The target is a B12-binding domain-containing protein from Streptomycetaceae.

Target sequence: MRPIQSRAKRILLSTVSSDSHTWNLVFLQLLLEERGYEVVNLGPCVPDAELVEQVRVQRPDAVVISSVNGHGHIDGRRLIRTLRADGDPALAAVPVMIGGKLGIQGAAQSHLADELVAEGFDAVFTDGADPAEFGTALQRMTGQRPRIAGVAA

Starting minibinder: HSLSRREKRRELARLYEEAHQELVELIANLNRRLARSGISEEERRRLYREAYKAVYRIKKDYEKKVEEVRAQ

Here is the predicted structure of the unmutated complex.
């Protein structure tokens, strides 16, 4: 019989509805999986209602949103309001992070990030952030131990 | 005569599907290699570095093909 293994924290990985950049999602998926997370990758162009339903079905330990098209602030605000307004306490409380390009070229990224935190995001990473910063923040918020599942090699 | 709009859409969809399948195969190959008994942490990190590079190459190859189609 195999030894008992720690259950990996589950991350729901998604984009905002207007973002079609699949490659950043795959990079983030690999980064998170390397750190020991179980990743459910929803892919590009995810409507808010589908994201909410997937949080309900998958019961993830955190949601990670990647946006690189410059619409992250607008789409992110709409998404977080929808999620936090849900009647299910777990959906209202699930940690949610967003990162990437929050506004178009020339927009003040720090101001947009502050607004997103005020709307209910638990962490916001602006343009130029190392994808590893999302992994570190998620470890803090989910309580994921350093790779206990490392025996699964 | 260059490609029609419909022909371009069809070719772009085919290119996306091809790249997507390459990503699926890349992840499957990585998982198979990670499942090998006795793999060290250094070997594990090396496999992930190779995977990151492979994603980048697939992306660049896809983007080049898309540019070629759109130029027609």
């Amino acid at each position: 019989m195999r030894p008992i293994q720690s259950r990996a924290k589950r991350i729901l990985l998604s984009t905002v509805s207007s973002d079609s950049h699949t490659w950043n999602l795959v990079f983030l998926q690999l980064l998170l999986e390397e750190r020991g997370y179980e990743v459910v990758n929803l892919g590009p162009c995810v409507p808010d209602a589908e994201l909410v339903e997937q949080v309900r079905v998958q019961r993830p330990d955190a949601v990670v949103i990647s946006s690189v098209n410059g619409h992250g602030h607008i789409d992110g605000r709409r998404l977080i309001r929808t999620l936090r307004a849900d009647g299910d306490p777990a959906l209202a409380a699930v940690p949610v992070m967003i990162g990437g390009k929050l506004g178009i070229q020339g927009a003040a990224q720090s101001h947009l990030a502050d607004e997103l935190v005020a709307e209910g995001f638990d962490a916001v990473f602006t343009d130029g952030a190392d994808p590893a910063e999302f992994g570190t923040a998620l470890q803090r918020m989910t309580g994921q131990r350093p790779r206990i599942a490392g025996v699964a090699a | 005569h260059s490609l029609s709009r419909r022909e371009k859409r069809r070719e772009l969809a085919r290119l996306y599907e091809e790249a997507h399948q390459e990503l699926v195969e890349l992840i499957a190959n990585l998982n198979r290699r990670l499942a090998r008994s006795g793999i060290s942490e250094e070997e594990r990190r090396r496999l992930y570095r190779e995977a990151y590079k492979a994603v980048y190459r697939i992306k660049k190859d896809y983007e080049k093909k898309v540019e070629e189609v759109r130029a027609q």

The structures and binding effects described here come from a prediction model, so they are presumably sensible estimates, but none has been measured.

The first step is S37K/I58A. Binder S37 lies in a loop with no lasting contact to the target, and I58, on the binder's second helix, rests against target W23. The calculation has no real preference, and the starting design remains the baseline. K37 also stays clear of the target, while A58 still reaches W23. Binder I27 and A51 now meet target L30, and binder Y52 hydrogen-bonds to the backbone of target L31. The bulk of isoleucine seems dispensable at 58, at least in this pairing.

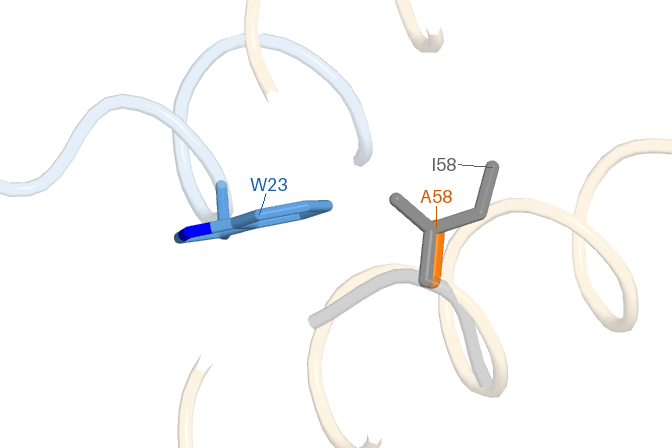
I58A beside target W23, with the old side chain in gray, the new one in orange and the target in blue. Each close-up shows one of several predicted models, with close polar atoms joined by dashes; the discussion ignores those that don't recur across predictions.

R36M changes another binder loop residue that has no regular partner on the target. Predicted binding is essentially unchanged, and the swap is not kept. M36 finds no partner either, which probably explains why trading a charge for a hydrophobic side chain matters so little here.

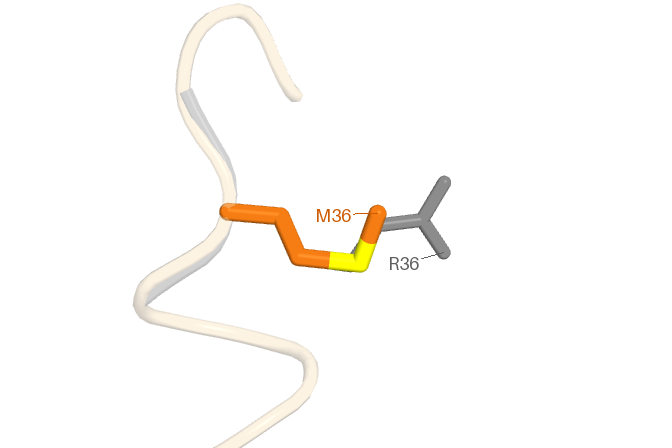
R36M, with the old binder laid onto the new pose and no target residue near enough to draw.

L23M/E41Y alters both binder helices. L23, on the first, sits against target W23 and V26, and E41, on the second, forms a salt bridge with target R147. The pair is expected to hurt badly and is dropped. The model can no longer place the binder with confidence. Tyrosine gives up the charge pairing, and methionine is more flexible than leucine, but this step cannot apportion the blame.

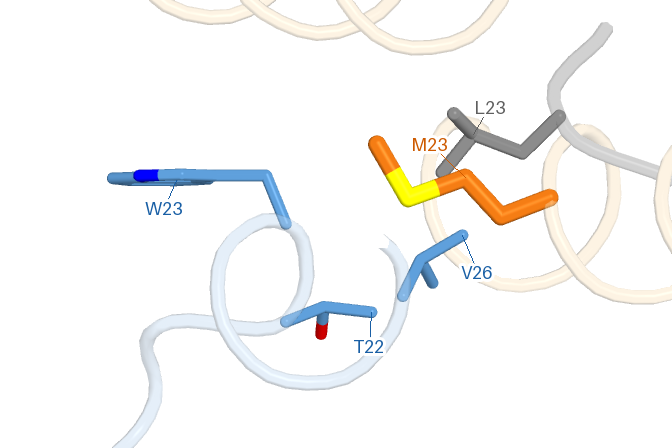
L23M with target T22, W23 and V26.

Next comes R44E/A51W, both on the second helix. Binder R44 hydrogen-bonds to the backbone of target E33 and E34 and lies against E34 and R147, despite sharing the charge of R147. Binder A51 only grazes target L30. The calculation strongly disfavors the variant, so the baseline stands. No reliable binding arrangement emerges. Glutamate cannot donate the hydrogen bonds that arginine does, and tryptophan may be too large for the space by L30; either could be responsible.

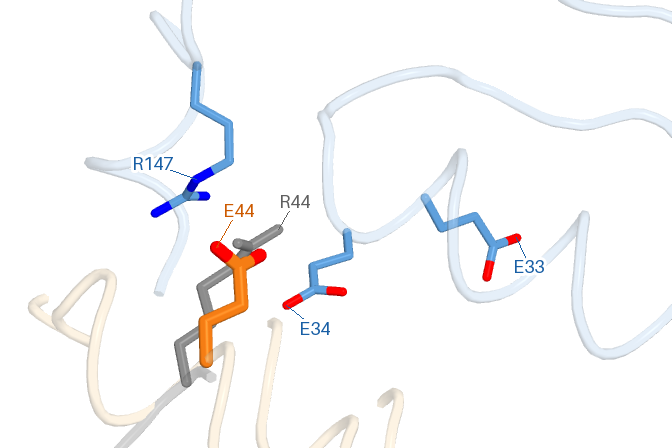
R44E near target E33, E34 and R147, with the variant laid onto the earlier design's pose.

In Y16H/K59L, the swaps fall on binder Y16, which hydrogen-bonds from the first helix to target T22, and binder K59, which leans on target W23 from the second. This design is predicted to bind far worse and is set aside. Its placement is too uncertain for contacts to be read. Both new side chains are shorter and may fall short of their partners, though their effects cannot be separated.

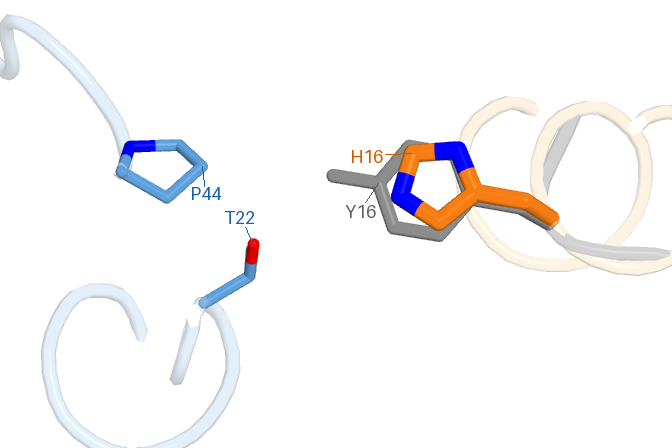
Y16H near target T22 and P44, with the variant laid onto the earlier design's pose.

E41M changes only the binder glutamate that pairs with target R147. The swap is expected to hurt and is not adopted. The model becomes unsure where the binder sits. Methionine has comparable length but no charge, which suggests that the salt bridge helps hold this end of the interface.

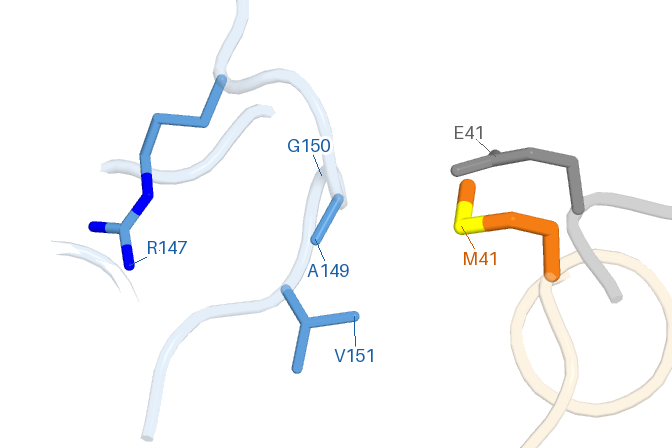
E41M with target R147, A149, G150 and V151.

L23M/Y48W combines a swap at the binder leucine touching target W23 and V26 with one at Y48, which lies on the second helix against target L30 and E34. Predicted binding falls sharply, and the baseline is retained. Again there is no trustworthy pose. The larger tryptophan ring may not fit where tyrosine does. L23M has now appeared in two heavily disfavored designs, but never alone, so its own cost is unknown.

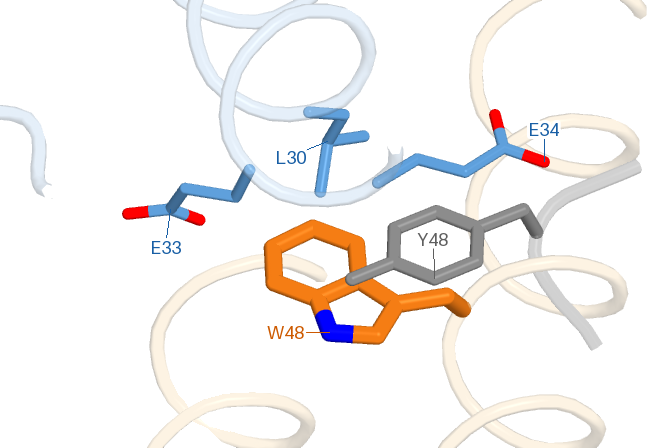
Y48W with target L30, E33 and E34.

R44D reverses the charge of the binder arginine that grips the backbone of target E33 and E34 and sits close to target R147. The calculation disfavors it, and R44 stays. D44 does form a salt bridge with R147, but the binder shifts. Binder Y16 gains packing against target T22, while binder E41 loses its bridge to R147 and binder I58 leaves target W23. Relieving an apparent charge repulsion seems a poor trade for arginine's backbone hydrogen bonds.

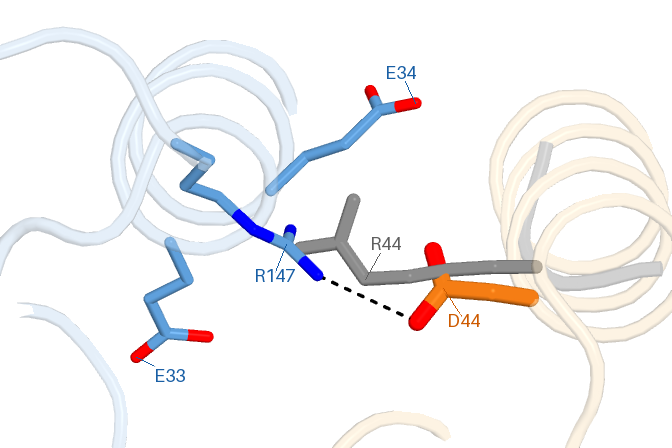
R44D with target E33, E34 and R147.

Y52R replaces a tyrosine on the binder's second helix that covers target F27, L30 and L31 and hydrogen-bonds to target E34. The variant is predicted to bind better and becomes the baseline. R52 keeps those hydrophobic contacts and forms a salt bridge with E34. Arginine probably suits a spot where a nonpolar patch borders an acid: its long stem lies across the patch while its charged tip meets the carboxylate.

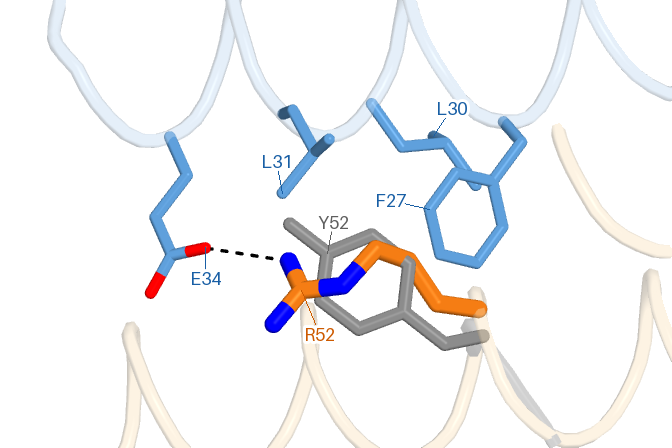
Y52R with target F27, L30, L31 and E34.

On this new baseline, R45Q changes a second-helix residue that just brushes target E34 and A149. It is expected to hurt, and is discarded. Q45 retains only a faint contact with E34. Losing a positive charge near that glutamate could contribute, but such slight contacts do not really explain the result.

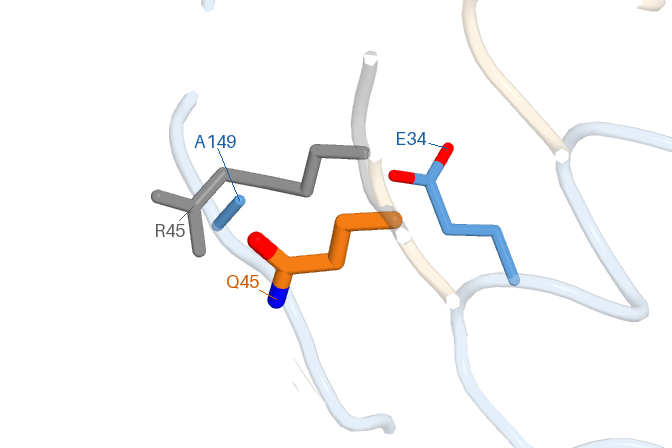
R45Q with target E34 and A149.

Y48A removes the binder ring that, in the current baseline, lies across target L30, E33 and E34. The calculation disfavors this heavily, so Y48 is kept. With alanine there, the model finds no dependable way to seat the binder. As a lone swap, it points to the tyrosine as a main support, presumably because it covers so much of the target helix.

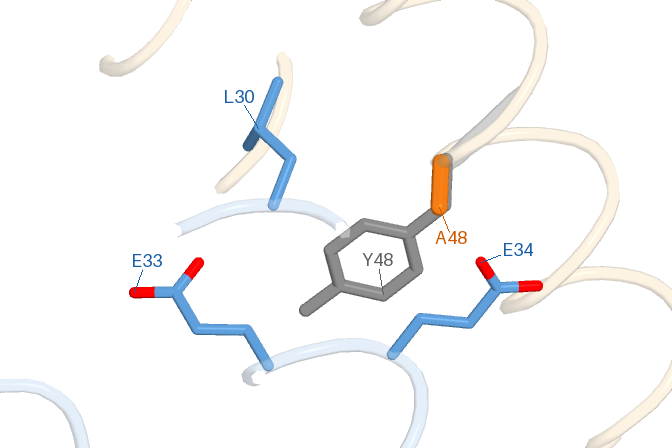
Y48A near target L30, E33 and E34, with the variant laid onto the earlier design's pose.

E41Q turns the binder's acidic partner for target R147 into an amide of nearly the same shape. Worse binding is predicted, and the baseline holds. Q41 makes no persistent contact, and binder R44 also parts from R147. Taken with E41M, this suggests that the negative charge is what counts, and that it may keep R147 close enough for R44 to lie against it.

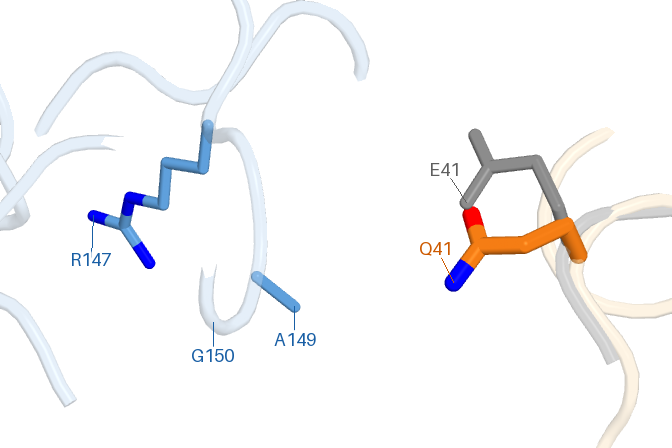
E41Q with target R147, A149 and G150.

A19E puts an acid in place of a first-helix alanine that touches target W23. The swap is expected to help and is carried forward with Y52R. E19 itself hardly reaches W23. Elsewhere, binder L23 gains contact with target T22 and binder V55 with target F27, while binder Y16 loses its hydrogen bond to T22 and binder Y62 leaves W23. A small resettling of the helices may be involved, but the contacts offer no clear cause.

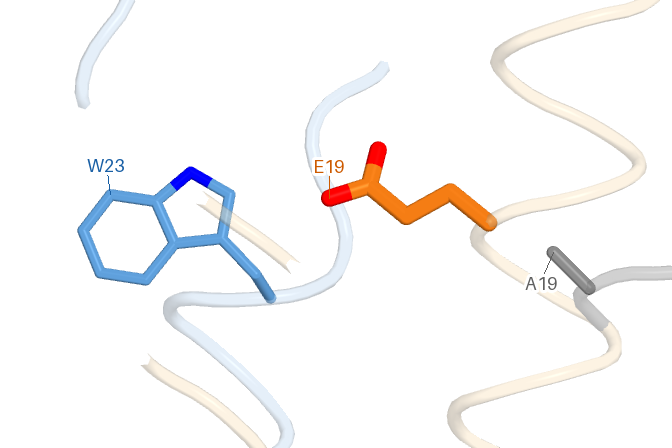
A19E beside target W23.

L26I/K59R makes a conservative swap on each helix. Binder L26 skims target L30, and binder K59 rests on target W23. Together they are predicted to weaken binding, and neither is kept. I26 has no consistent contact, while R59 still lies against W23. Isoleucine's branch near the backbone may sit less well in the helix, but the contact changes are small and neither swap can be singled out.

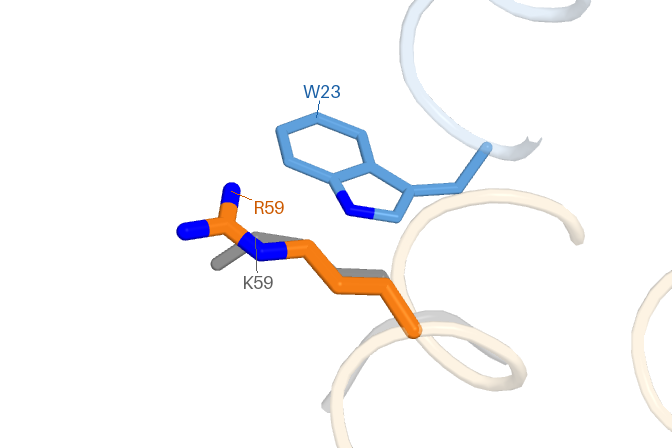
K59R beside target W23.

N31H/Y56L changes binder N31, on the first helix, and Y56, on the second; neither has a stable contact with the target. The calculation favors the pair, and both join the baseline. H31 lies against target E33 and hydrogen-bonds to it, and L56 meets target F27. The first helix also gains contacts: binder Y16 with target S20, binder I27 with target L30, and a hydrogen bond from binder H20 to target T22. A donor beside an acid and a leucine beside an aromatic ring are both sensible matches, though the credit cannot be divided.

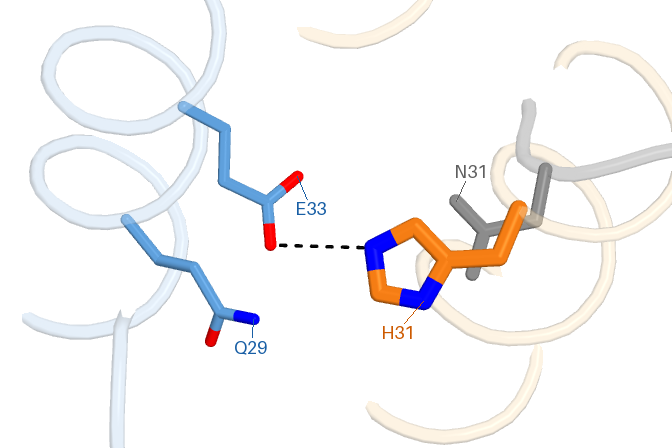
N31H with target Q29 and E33.

Y48H tries a smaller, more polar ring where the binder tyrosine spans target L30, E33 and E34 and now also hydrogen-bonds to E33. The variant is predicted to bind much worse and is rejected. H48 still touches L30 and E34 but misses E33. Binder R44 loses its hydrogen bonds to the backbone of E33 and E34, and binder Y16 comes away from target S20. Tyrosine's reach and hydroxyl seem to matter here, perhaps also by steadying R44.

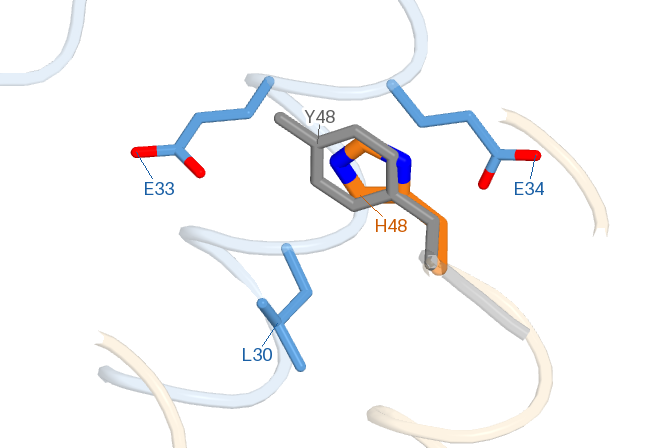
Y48H with target L30, E33 and E34.

R45H revisits the binder arginine at the rim, now in glancing contact with target E34 and V151. It is expected to make little difference, so the baseline keeps R45. H45 settles against E34 and hydrogen-bonds to it, but binder Y16 loses target S20, and binder I27 and A51 lose target L30. The gain and losses may cancel. Since histidine is often uncharged, the earlier R45Q result is hard to attribute to charge alone.

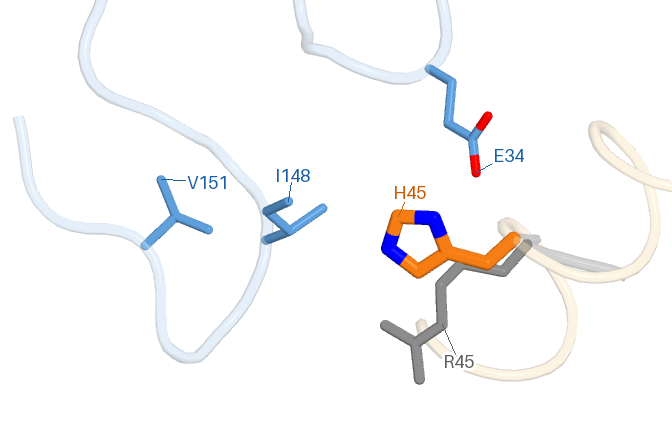
R45H with target E34, I148 and V151.

L23I substitutes an isomer for the binder leucine nestled against target T22, W23 and V26. The calculation disfavors it by a wide margin, and it is not kept. Of those partners, I23 retains only V26. Binder Y16 loses target S20, binder H20 its hydrogen bond to T22, and binder V55 its contact with target F27. New packing of binder E41 on target R147 and binder L56 on W23 does not compensate. The site appears to need leucine's shape as well as its hydrophobicity.

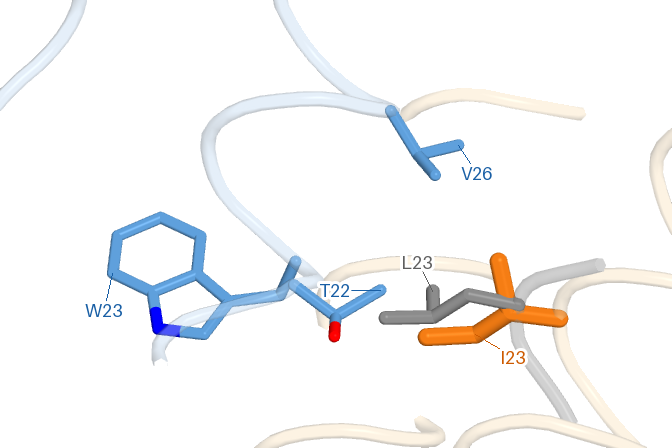
L23I with target T22, W23 and V26.

The best design overall carries A19E/N31H/Y52R/Y56L. It is predicted to bind far better than the starting design, with a confidently modelled interface.

Final minibinder: HSLSRREKRRELARLYEEEHQELVELIANLHRRLARSGISEEERRRLYREARKAVLRIKKDYEKKVEEVRAQ

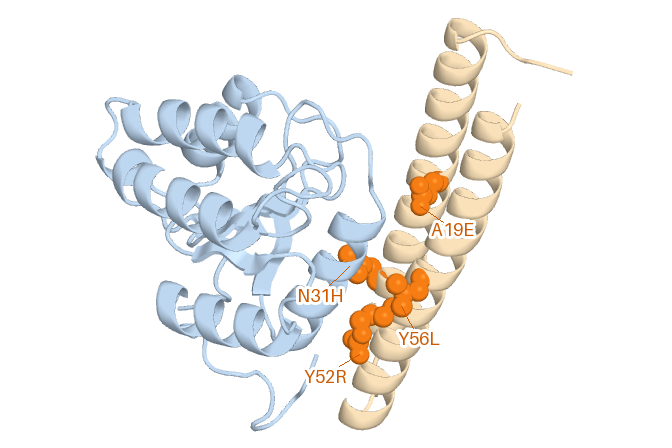
The whole final complex, with the target in pale blue, the binder in pale orange and the side chains that differ from the start as orange spheres.

For this target, the predictions favor two helices that cover the hydrophobic face formed by target W23, V26, F27, L30 and L31, with polar groups placed to meet its edges. On the binder, leucine is preferred at 23, against target T22, W23 and V26. Binder I27, A51, V55, L56 and the stem of K59 complete the nonpolar cover, and binder Y16 and H20 meet the target loop at S20 and T22.

At the acidic edge, target E33 and E34, the calculation favors tyrosine at binder position 48, arginine at 44 for backbone hydrogen bonds, and arginine at 52 to combine packing with a salt bridge. Binder position 41 needs a negative charge for target R147. Histidine at 31 and leucine at 56 are favored as a pair, and glutamate at 19 is favored for reasons that remain unclear.

The predictions argue against shrinking binder Y48, neutralizing E41, making R44 acidic, putting glutamine at 45, or treating isoleucine as equivalent to leucine at 23. The swaps tried at binder loop positions 36 and 37 bring no expected gain. A new contact is best judged by what happens to the rest of the interface, since the salt bridge at 44 and the hydrogen bond at 45 each arrive with losses elsewhere and no predicted benefit.